# Fitting a two-helix minibinder to a Rieske domain protein

The target, a Rieske domain-containing protein from a Verrucomicrobiales bacterium: MKKALLTSLLALMITSCANDSQPDRWRFSDPLEVRAFRMNWEDKVSFDRILNPDGSLNATRIPEAGIILTGKQVAKLKAAVTGTHPKRPVVDCFWPHHAFVFYNGSEEIVGQINICFLCSNHSHSGEPSGLAGSWDFDELAELVTNIGLPIQNSNWK

The starting minibinder, 64 residues long: SLEEILPALLEAIPKVYRKYRAVKENSGGTREGQRLLRRYQREYRRLEQEYWQYYEEYERERAQ

Backbone model:
Amino acid sequence: MKKALLTSLLALMITSCANDSQPDRWRFSDPLEVRAFRMNWEDKVSFDRILNPDGSLNATRIPEAGIILTGKQVAKLKAAVTGTHPKRPVVDCFWPHHAFVFYNGSEEIVGQINICFLCSNHSHSGEPSGLAGSWDFDELAELVTNIGLPIQNSNWK
Amino acid sequence: SLEEILPALLEAIPKVYRKYRAVKENSGGTREGQRLLRRYQREYRRLEQEYWQYYEEYERERAQ
């Protein structure tokens, strides 16, 4: 009876461990710094991602150095782009104005996220990997606004 | 009405974007292709600016 109980507990523990490995988990190199940008704003248009094909940052970016996310802001970003979220209708366009760039502890760029709020669409590459297929655009909108990079341009006329 | 204009813009914007993408894929390296890309970029931006302007007005009316 005790031996059979131990075998059953071991099998349950193994099953539980296997189920904790999910492909959409956020994976970071540590330490990791995240910077936020706006790009392709107003009448300036360039590449449709923050990271150009040659590895340089999009020349239209604002601010030039980006805004460094706090730990709480990184956690909000992680929650919005990982896990399970309702699928939103995606408009067939992609003209992102917001992006996040990920740096490792050697100040090297290791990844990017690009967001088109109008289109409810996105692209990403590099770290972090394992991002969800559906993102929380309401949380992302709140996040970029609180960072100081609002979606809406209250000065357009 | 705003309830009619916003959906109409969301229908028009992807049509312009698809034209832009088609030119970029098929003739983006040519002089005429570059002129068309700039034309569609300007049209996309115009529609996008209209969308956010009407969206701002819609949000103000809803908040009253």

The site is made mostly of loops. Binder helix 1 lies along the target's V91–W95 loop, where binder R18 forms a salt bridge with D92. Helix 2 runs from target E42 and W95, past H97 and L118, to I151, Q152 and W156.

Every structure and effect described here comes from structure prediction, with no binding measured. Each candidate is made from the best design so far, called the reference, and compared with it.

## The surface around target W95, H97 and L118

Candidate 1 carries Y44→N and Q53→H, and the modelled interaction is essentially unchanged. On helix 2, Y44 rests against target W95; the smaller asparagine keeps that contact and adds a hydrogen bond, which may offset the lost ring. H53 gives up only a glancing touch on target W156 and K157. The starting design remains the reference.

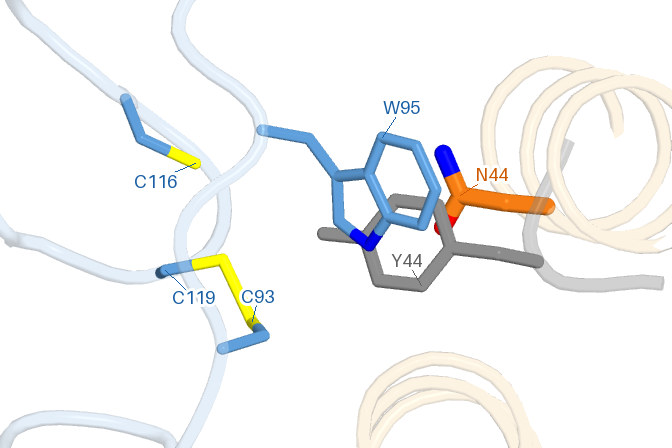
Y44→N beside target C93, W95, C116 and C119, with the old side chain gray, the new one orange and target residues blue. In every panel, a dashed line is a polar contact in that particular model; the discussion ignores those that don't recur across predictions.

With R18→Q, E48→P, Y51→F and Y55→Q, candidate 2 has a much weaker modelled interaction. In the reference, these positions provide the salt bridge to target D92, a hydrogen bond to H97, and packing on L118 and Q152. The candidate cannot be placed reliably. Proline inside helix 2 is a natural suspect, though no edit is isolated.

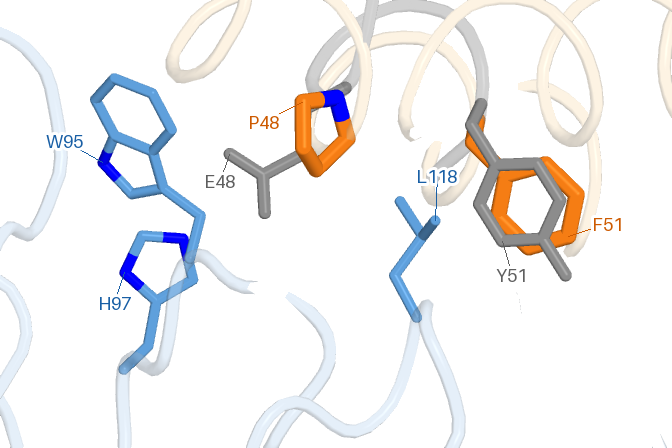
E48→P and Y51→F laid onto the reference pose, near target W95, H97 and L118.

Candidate 3 combines I13→R, E48→Y, W52→R and Q53→E, and the modelled interaction weakens sharply. Binder I13 and W52 normally cover target L118, with W52 also reaching I151, Q152 and W156. Arginines probably suit this largely nonpolar surface poorly, but there is no trustworthy pose to check.

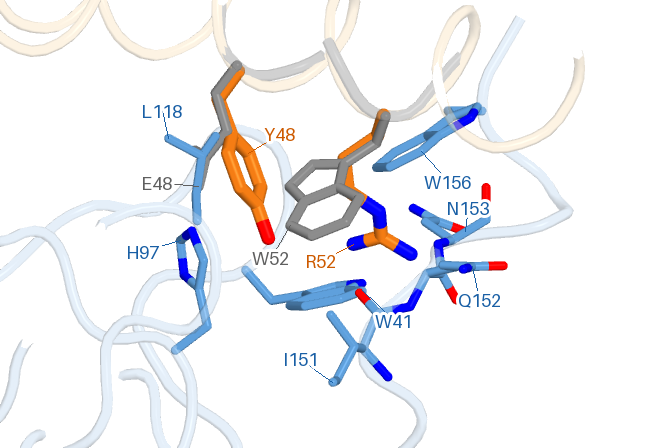
E48→Y and W52→R laid onto the reference pose, among target H97, L118, I151, Q152 and W156.

E48→W and Q49→R make the modelled interaction far weaker in candidate 4. Binder Q49 only grazes target W156, whereas E48 hydrogen-bonds to H97 and leans on L118. The new placement is uncertain, but swapping that carboxylate for a bulky ring seems the likelier cause.

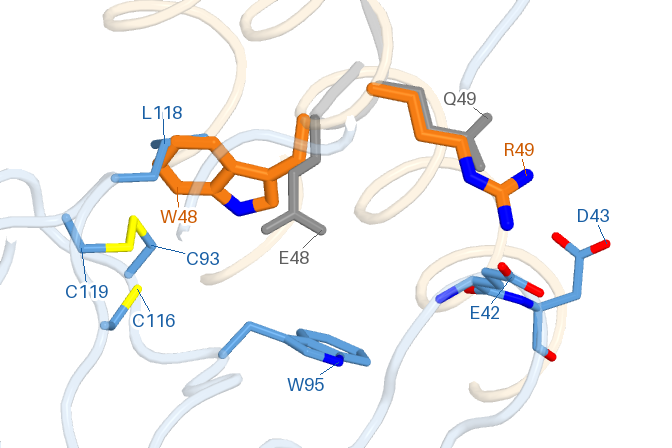
E48→W and Q49→R laid onto the reference pose, with target E42, D43, W95 and L118.

Candidate 5 brings L10→F, Y20→H, R21→A and Y51→G, and its modelled interaction is much weaker. The two tyrosines sit against target W95 and L118 in the reference, while L10 and R21 make little or no contact. Glycine removes a side chain and tends to loosen helices, which could help explain why no dependable pose emerges.

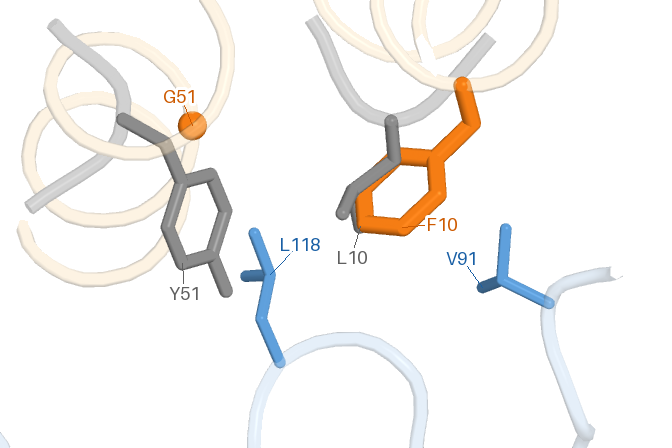
L10→F and Y51→G with target V91 and L118.

In candidate 6, E48→D and Q53→H weaken the modelled interaction. Aspartate keeps the charge and the contact with target L118 but, one carbon shorter, no longer reaches H97. Binder R45 picks up target D43. Since Q53→H caused no evident harm in candidate 1, reach at position 48 probably matters.

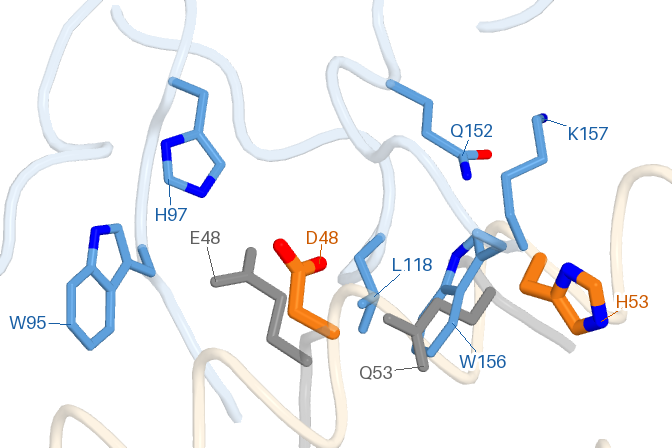
E48→D and Q53→H with target H97, L118, W156 and K157.

## The target's N40–D43 loop and its neighbors

Candidate 7 pairs L37→Q with R45→L, and the modelled interaction gets stronger. Binder R45 contacts target E42 and hydrogen-bonds to its backbone. Leucine instead settles against target W41 and W95, and binder E48 also gains W41. A nonpolar side chain plausibly suits those two rings better. Position 37 has no lasting contact either way, though its effect is not tested separately. Both edits carry forward into the new reference.

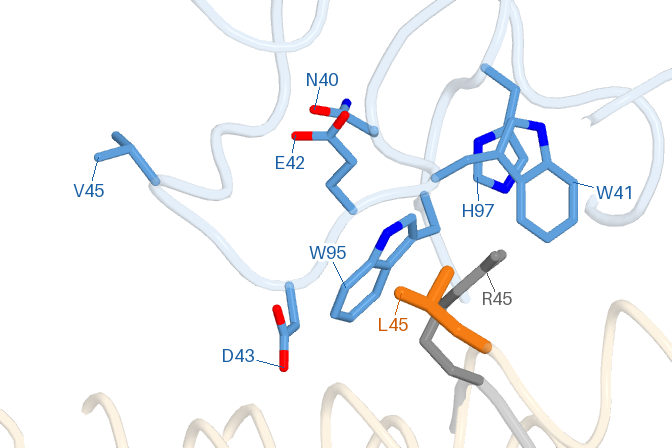
R45→L beside target W41, E42, D43 and W95.

I13→G, P14→F, R18→I and L45→F leave candidate 8 with a far weaker modelled interaction. The helix 1 edits replace residues that touch target L118, V91 and D92, while the fourth puts a larger ring where leucine meets the two tryptophans. Without a reliable pose, lost packing, lost charge and crowding cannot be told apart.

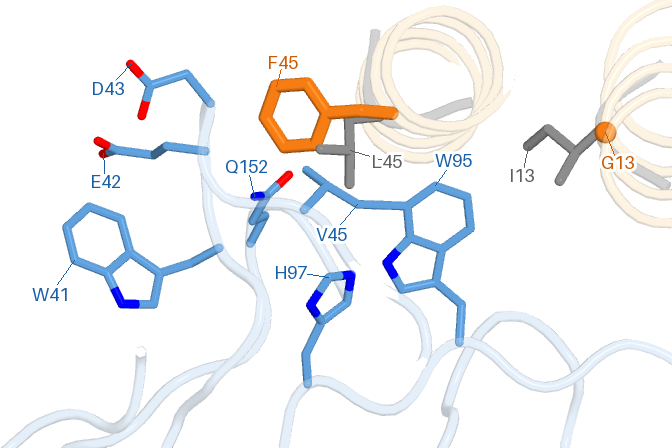
L45→F and I13→G with target W41, E42, W95 and H97.

Candidate 9 has R38→Q and Y51→M, and the modelled interaction becomes much weaker. Methionine still touches target L118, as the tyrosine does. Position 38 loses a faint contact with target D43, and binder E48 comes away from W41. These modest changes do not explain so large a drop.

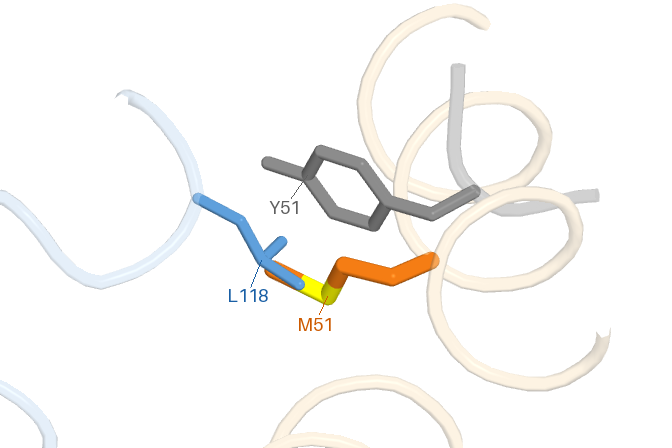
Y51→M against target L118.

For candidate 10, R38→Q, R42→F, L45→A and E56→Q give a weaker modelled interaction. Alanine keeps target W95 but loses W41, binder positions 38 and 42 leave D43, and Q56 only skims Q152 and N153. The whole binder shifts, moving its Y17 and Y20 from target W95 to F47. Several loosened contacts on helix 2 may together allow the slide.

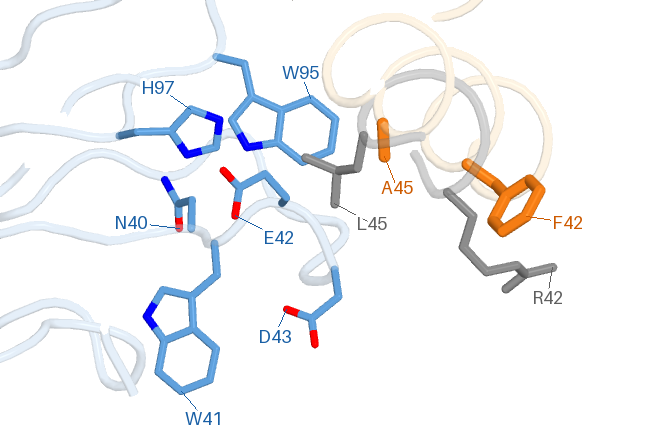
L45→A and R42→F near target W41, E42, D43 and W95.

## Both helices along the V91–W95 loop

Candidate 11 introduces Y44→H and Q53→Y, and the modelled interaction weakens. Histidine still meets target W95, but binder L45 loses that ring, while Q49 gains target W156. Position 53 stays off the target. Asparagine was tolerated at 44, so any cost here may reflect histidine's failure to replace either tyrosine's bulk or asparagine's hydrogen bond.

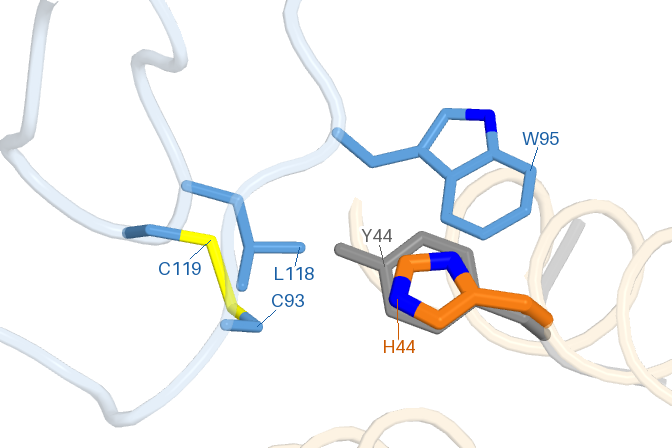
Y44→H beside target C93, W95, L118 and C119.

Y17→D and R42→L weaken the modelled interaction in candidate 12. On helix 1, Y17 spans target C93, F94 and W95, while aspartate reaches only C93 and brings a negative charge toward a loop already bearing D92. Binder L42 still touches target D43, and L45 loses W95. Reduced coverage of the loop is a plausible cause.

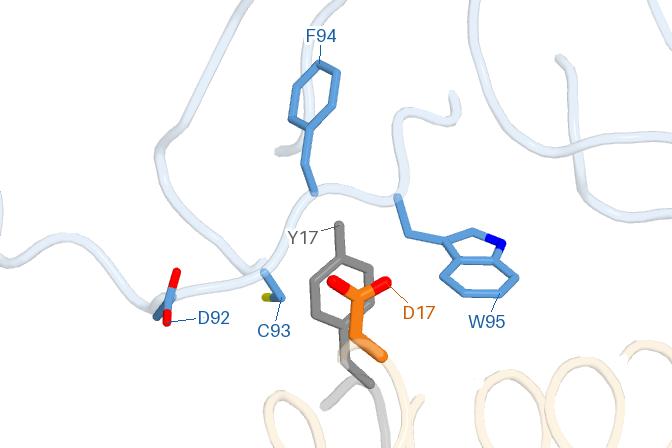
Y17→D along target D92, C93, F94 and W95.

Candidate 13 combines P14→Q, Q41→I, Q53→H and E57→L, and the modelled interaction strengthens. Binder Q14 retains target V91 and D92 and adds a hydrogen bond to the D92 backbone; removing proline may also steady helix 1. Binder I41 gives up glutamine's contacts with target E42 and D43 but keeps W95, a suitable partner for a nonpolar side chain. Positions 53 and 57 stay clear of the target.

Elsewhere, binder L10 gains target V91 and R42 forms a salt bridge with D43. Binder Y17 and L45 lose W95, and W52 loses F117, so those contacts appear dispensable here. No single edit can take the credit, and all four enter the new reference.

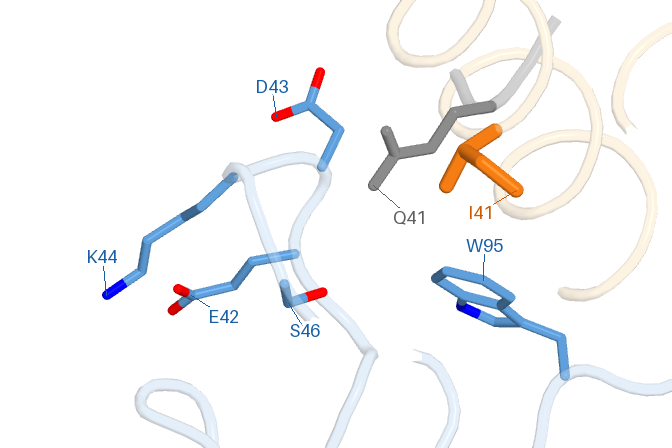
Q41→I with target E42, D43, K44, S46 and W95.

With Q37→L, I41→R, L45→Q and Y55→H, the modelled interaction of candidate 14 is weaker. Binder R41 keeps target W95 and hydrogen-bonds to the K44 backbone. However, Q45 trades leucine's packing on target W41 and E42 for fleeting touches, and binder R42 loses its salt bridge. Those losses seem to outweigh new packing on target W95, H97 and F117. Positions 37 and 55 make no stable contact.

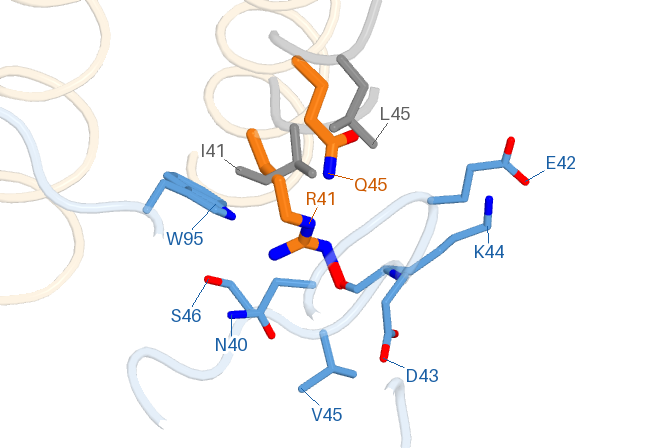
I41→R and L45→Q near target N40, E42, D43, K44 and W95.

## Across the site, from target Q152 to D92

In candidate 15, W52→P and E56→P weaken the modelled interaction greatly. Binder W52 covers target L118, I151 and Q152, whereas P52 touches only W156, and P56 lets go of Q152. The binder shifts, and its L45 and E48 lose target W41. Two prolines probably distort helix 2 as well as stripping its contacts.

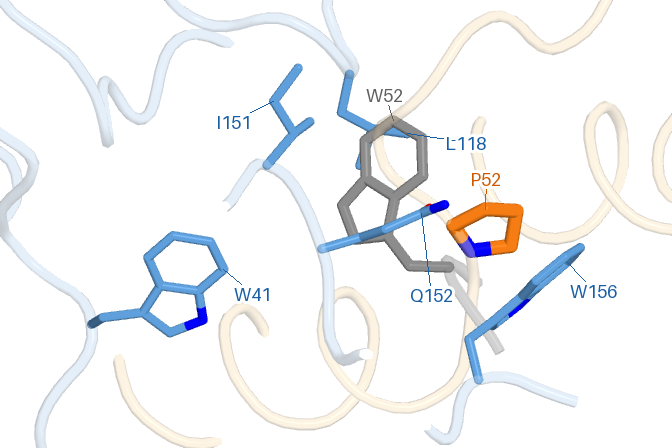
W52→P among target W41, L118, I151, Q152 and W156.

Candidate 16 carries R21→K and Y44→H, and the modelled interaction gets weaker. In this reference, binder R18 and R21 both form salt bridges with target D92. Both bridges disappear even though lysine keeps the charge, suggesting that arginine's reach and shape matter. H44 stays on target W95 and binder Y17 regains it, but Y44→H also featured in candidate 11 and may share the blame.

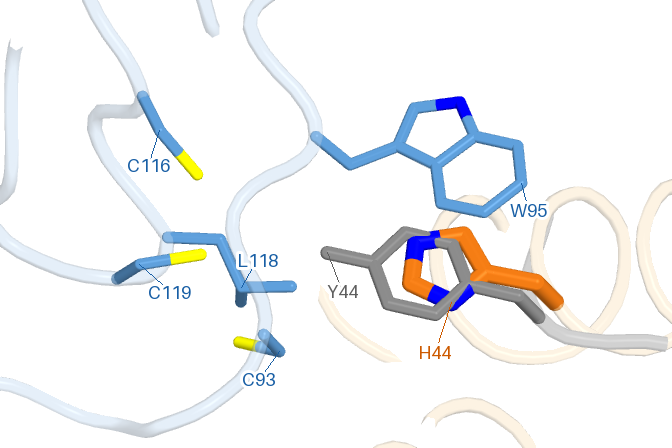
Y44→H with target C93, W95, C116, L118 and C119.

Y20→R and E48→M give candidate 17 a far weaker modelled interaction. One edit takes an aromatic ring away from target W95, and the other removes the carboxylate that bonds to H97. No pose is reliable, but the result fits the earlier signs that position 48 favors glutamate.

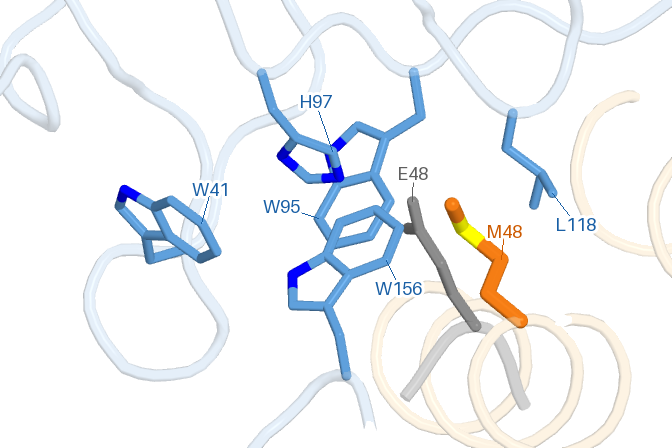
E48→M with target W41, W95, H97, L118 and W156.

Candidate 18 pairs Q49→E with Y51→F, and the modelled interaction holds about level. Where binder Q49 only brushes the target, glutamate lies against W41, N153 and W156 and hydrogen-bonds to N153. F51 keeps target L118 and adds L6, suggesting that tyrosine's hydroxyl is dispensable. The extra contacts bring no clear gain, and neither edit is kept.

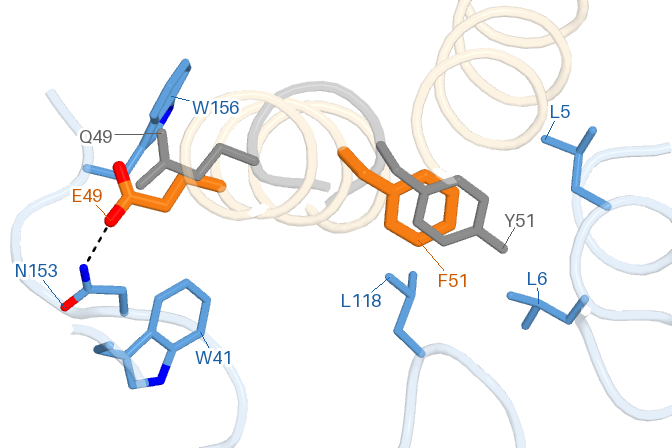
Q49→E and Y51→F with target L6, W41, L118, N153 and W156.

Y17→W and Q49→L leave the modelled interaction much the same in candidate 19. Tryptophan preserves tyrosine's contacts with target C93 and F94, including the hydrogen bond to the F94 backbone, and adds D92. Binder L49 sits more fully against target W41 and W156. Either large ring appears to serve at position 17, and the reference stands.

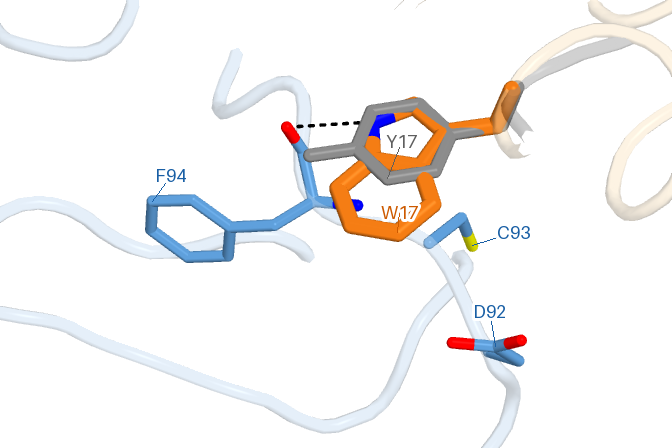
Y17→W against target D92, C93 and F94.

## The whole interface

The best design is candidate 13, with a modelled interaction far stronger than the starting design's. It carries P14→Q, L37→Q, Q41→I, R45→L, Q53→H and E57→L.

Its sequence: SLEEILPALLEAIQKVYRKYRAVKENSGGTREGQRLQRRYIREYLRLEQEYWHYYELYERERAQ

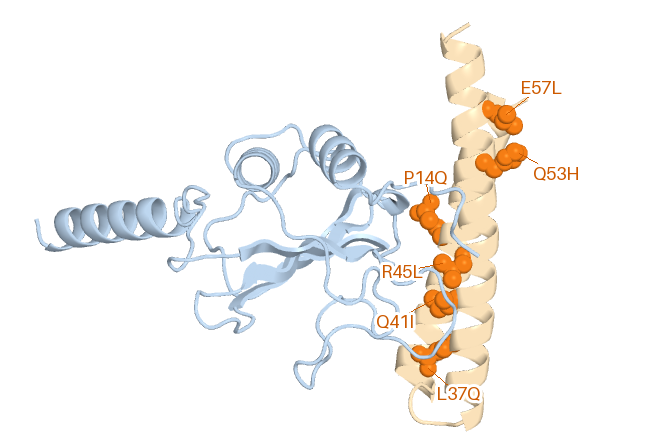
The final complex, with the target pale blue, the binder pale orange and side chains that differ from the start as orange spheres.

The predictions most consistently favor glutamate at binder position 48, long enough to hydrogen-bond to target H97 while lying against W41 and L118. Every candidate replacing it has a weaker modelled interaction, even with aspartate. Around it, they favor nonpolar and aromatic side chains: binder L45 against target W41, Y20 and I41 against W95, an aromatic ring at 51 on L118, and W52 across L118, I151 and Q152. Binder position 44 accepts tyrosine or asparagine beside target W95.

Along the target's V91–F94 stretch, the predictions favor glutamine at binder 14 and a large aromatic at 17, both hydrogen-bonding to the loop backbone. Binder arginines complement the acidic residues, with R18 and R21 meeting target D92 and R42 meeting D43.

The predictions argue against proline or glycine within the contacting helices, arginine in place of binder I13, Y20 or W52, histidine at 44, and small or polar side chains at 45. Extra contacts from position 49 bring no evident benefit. Because every candidate changes several residues, each of these preferences is an inference from edits made together.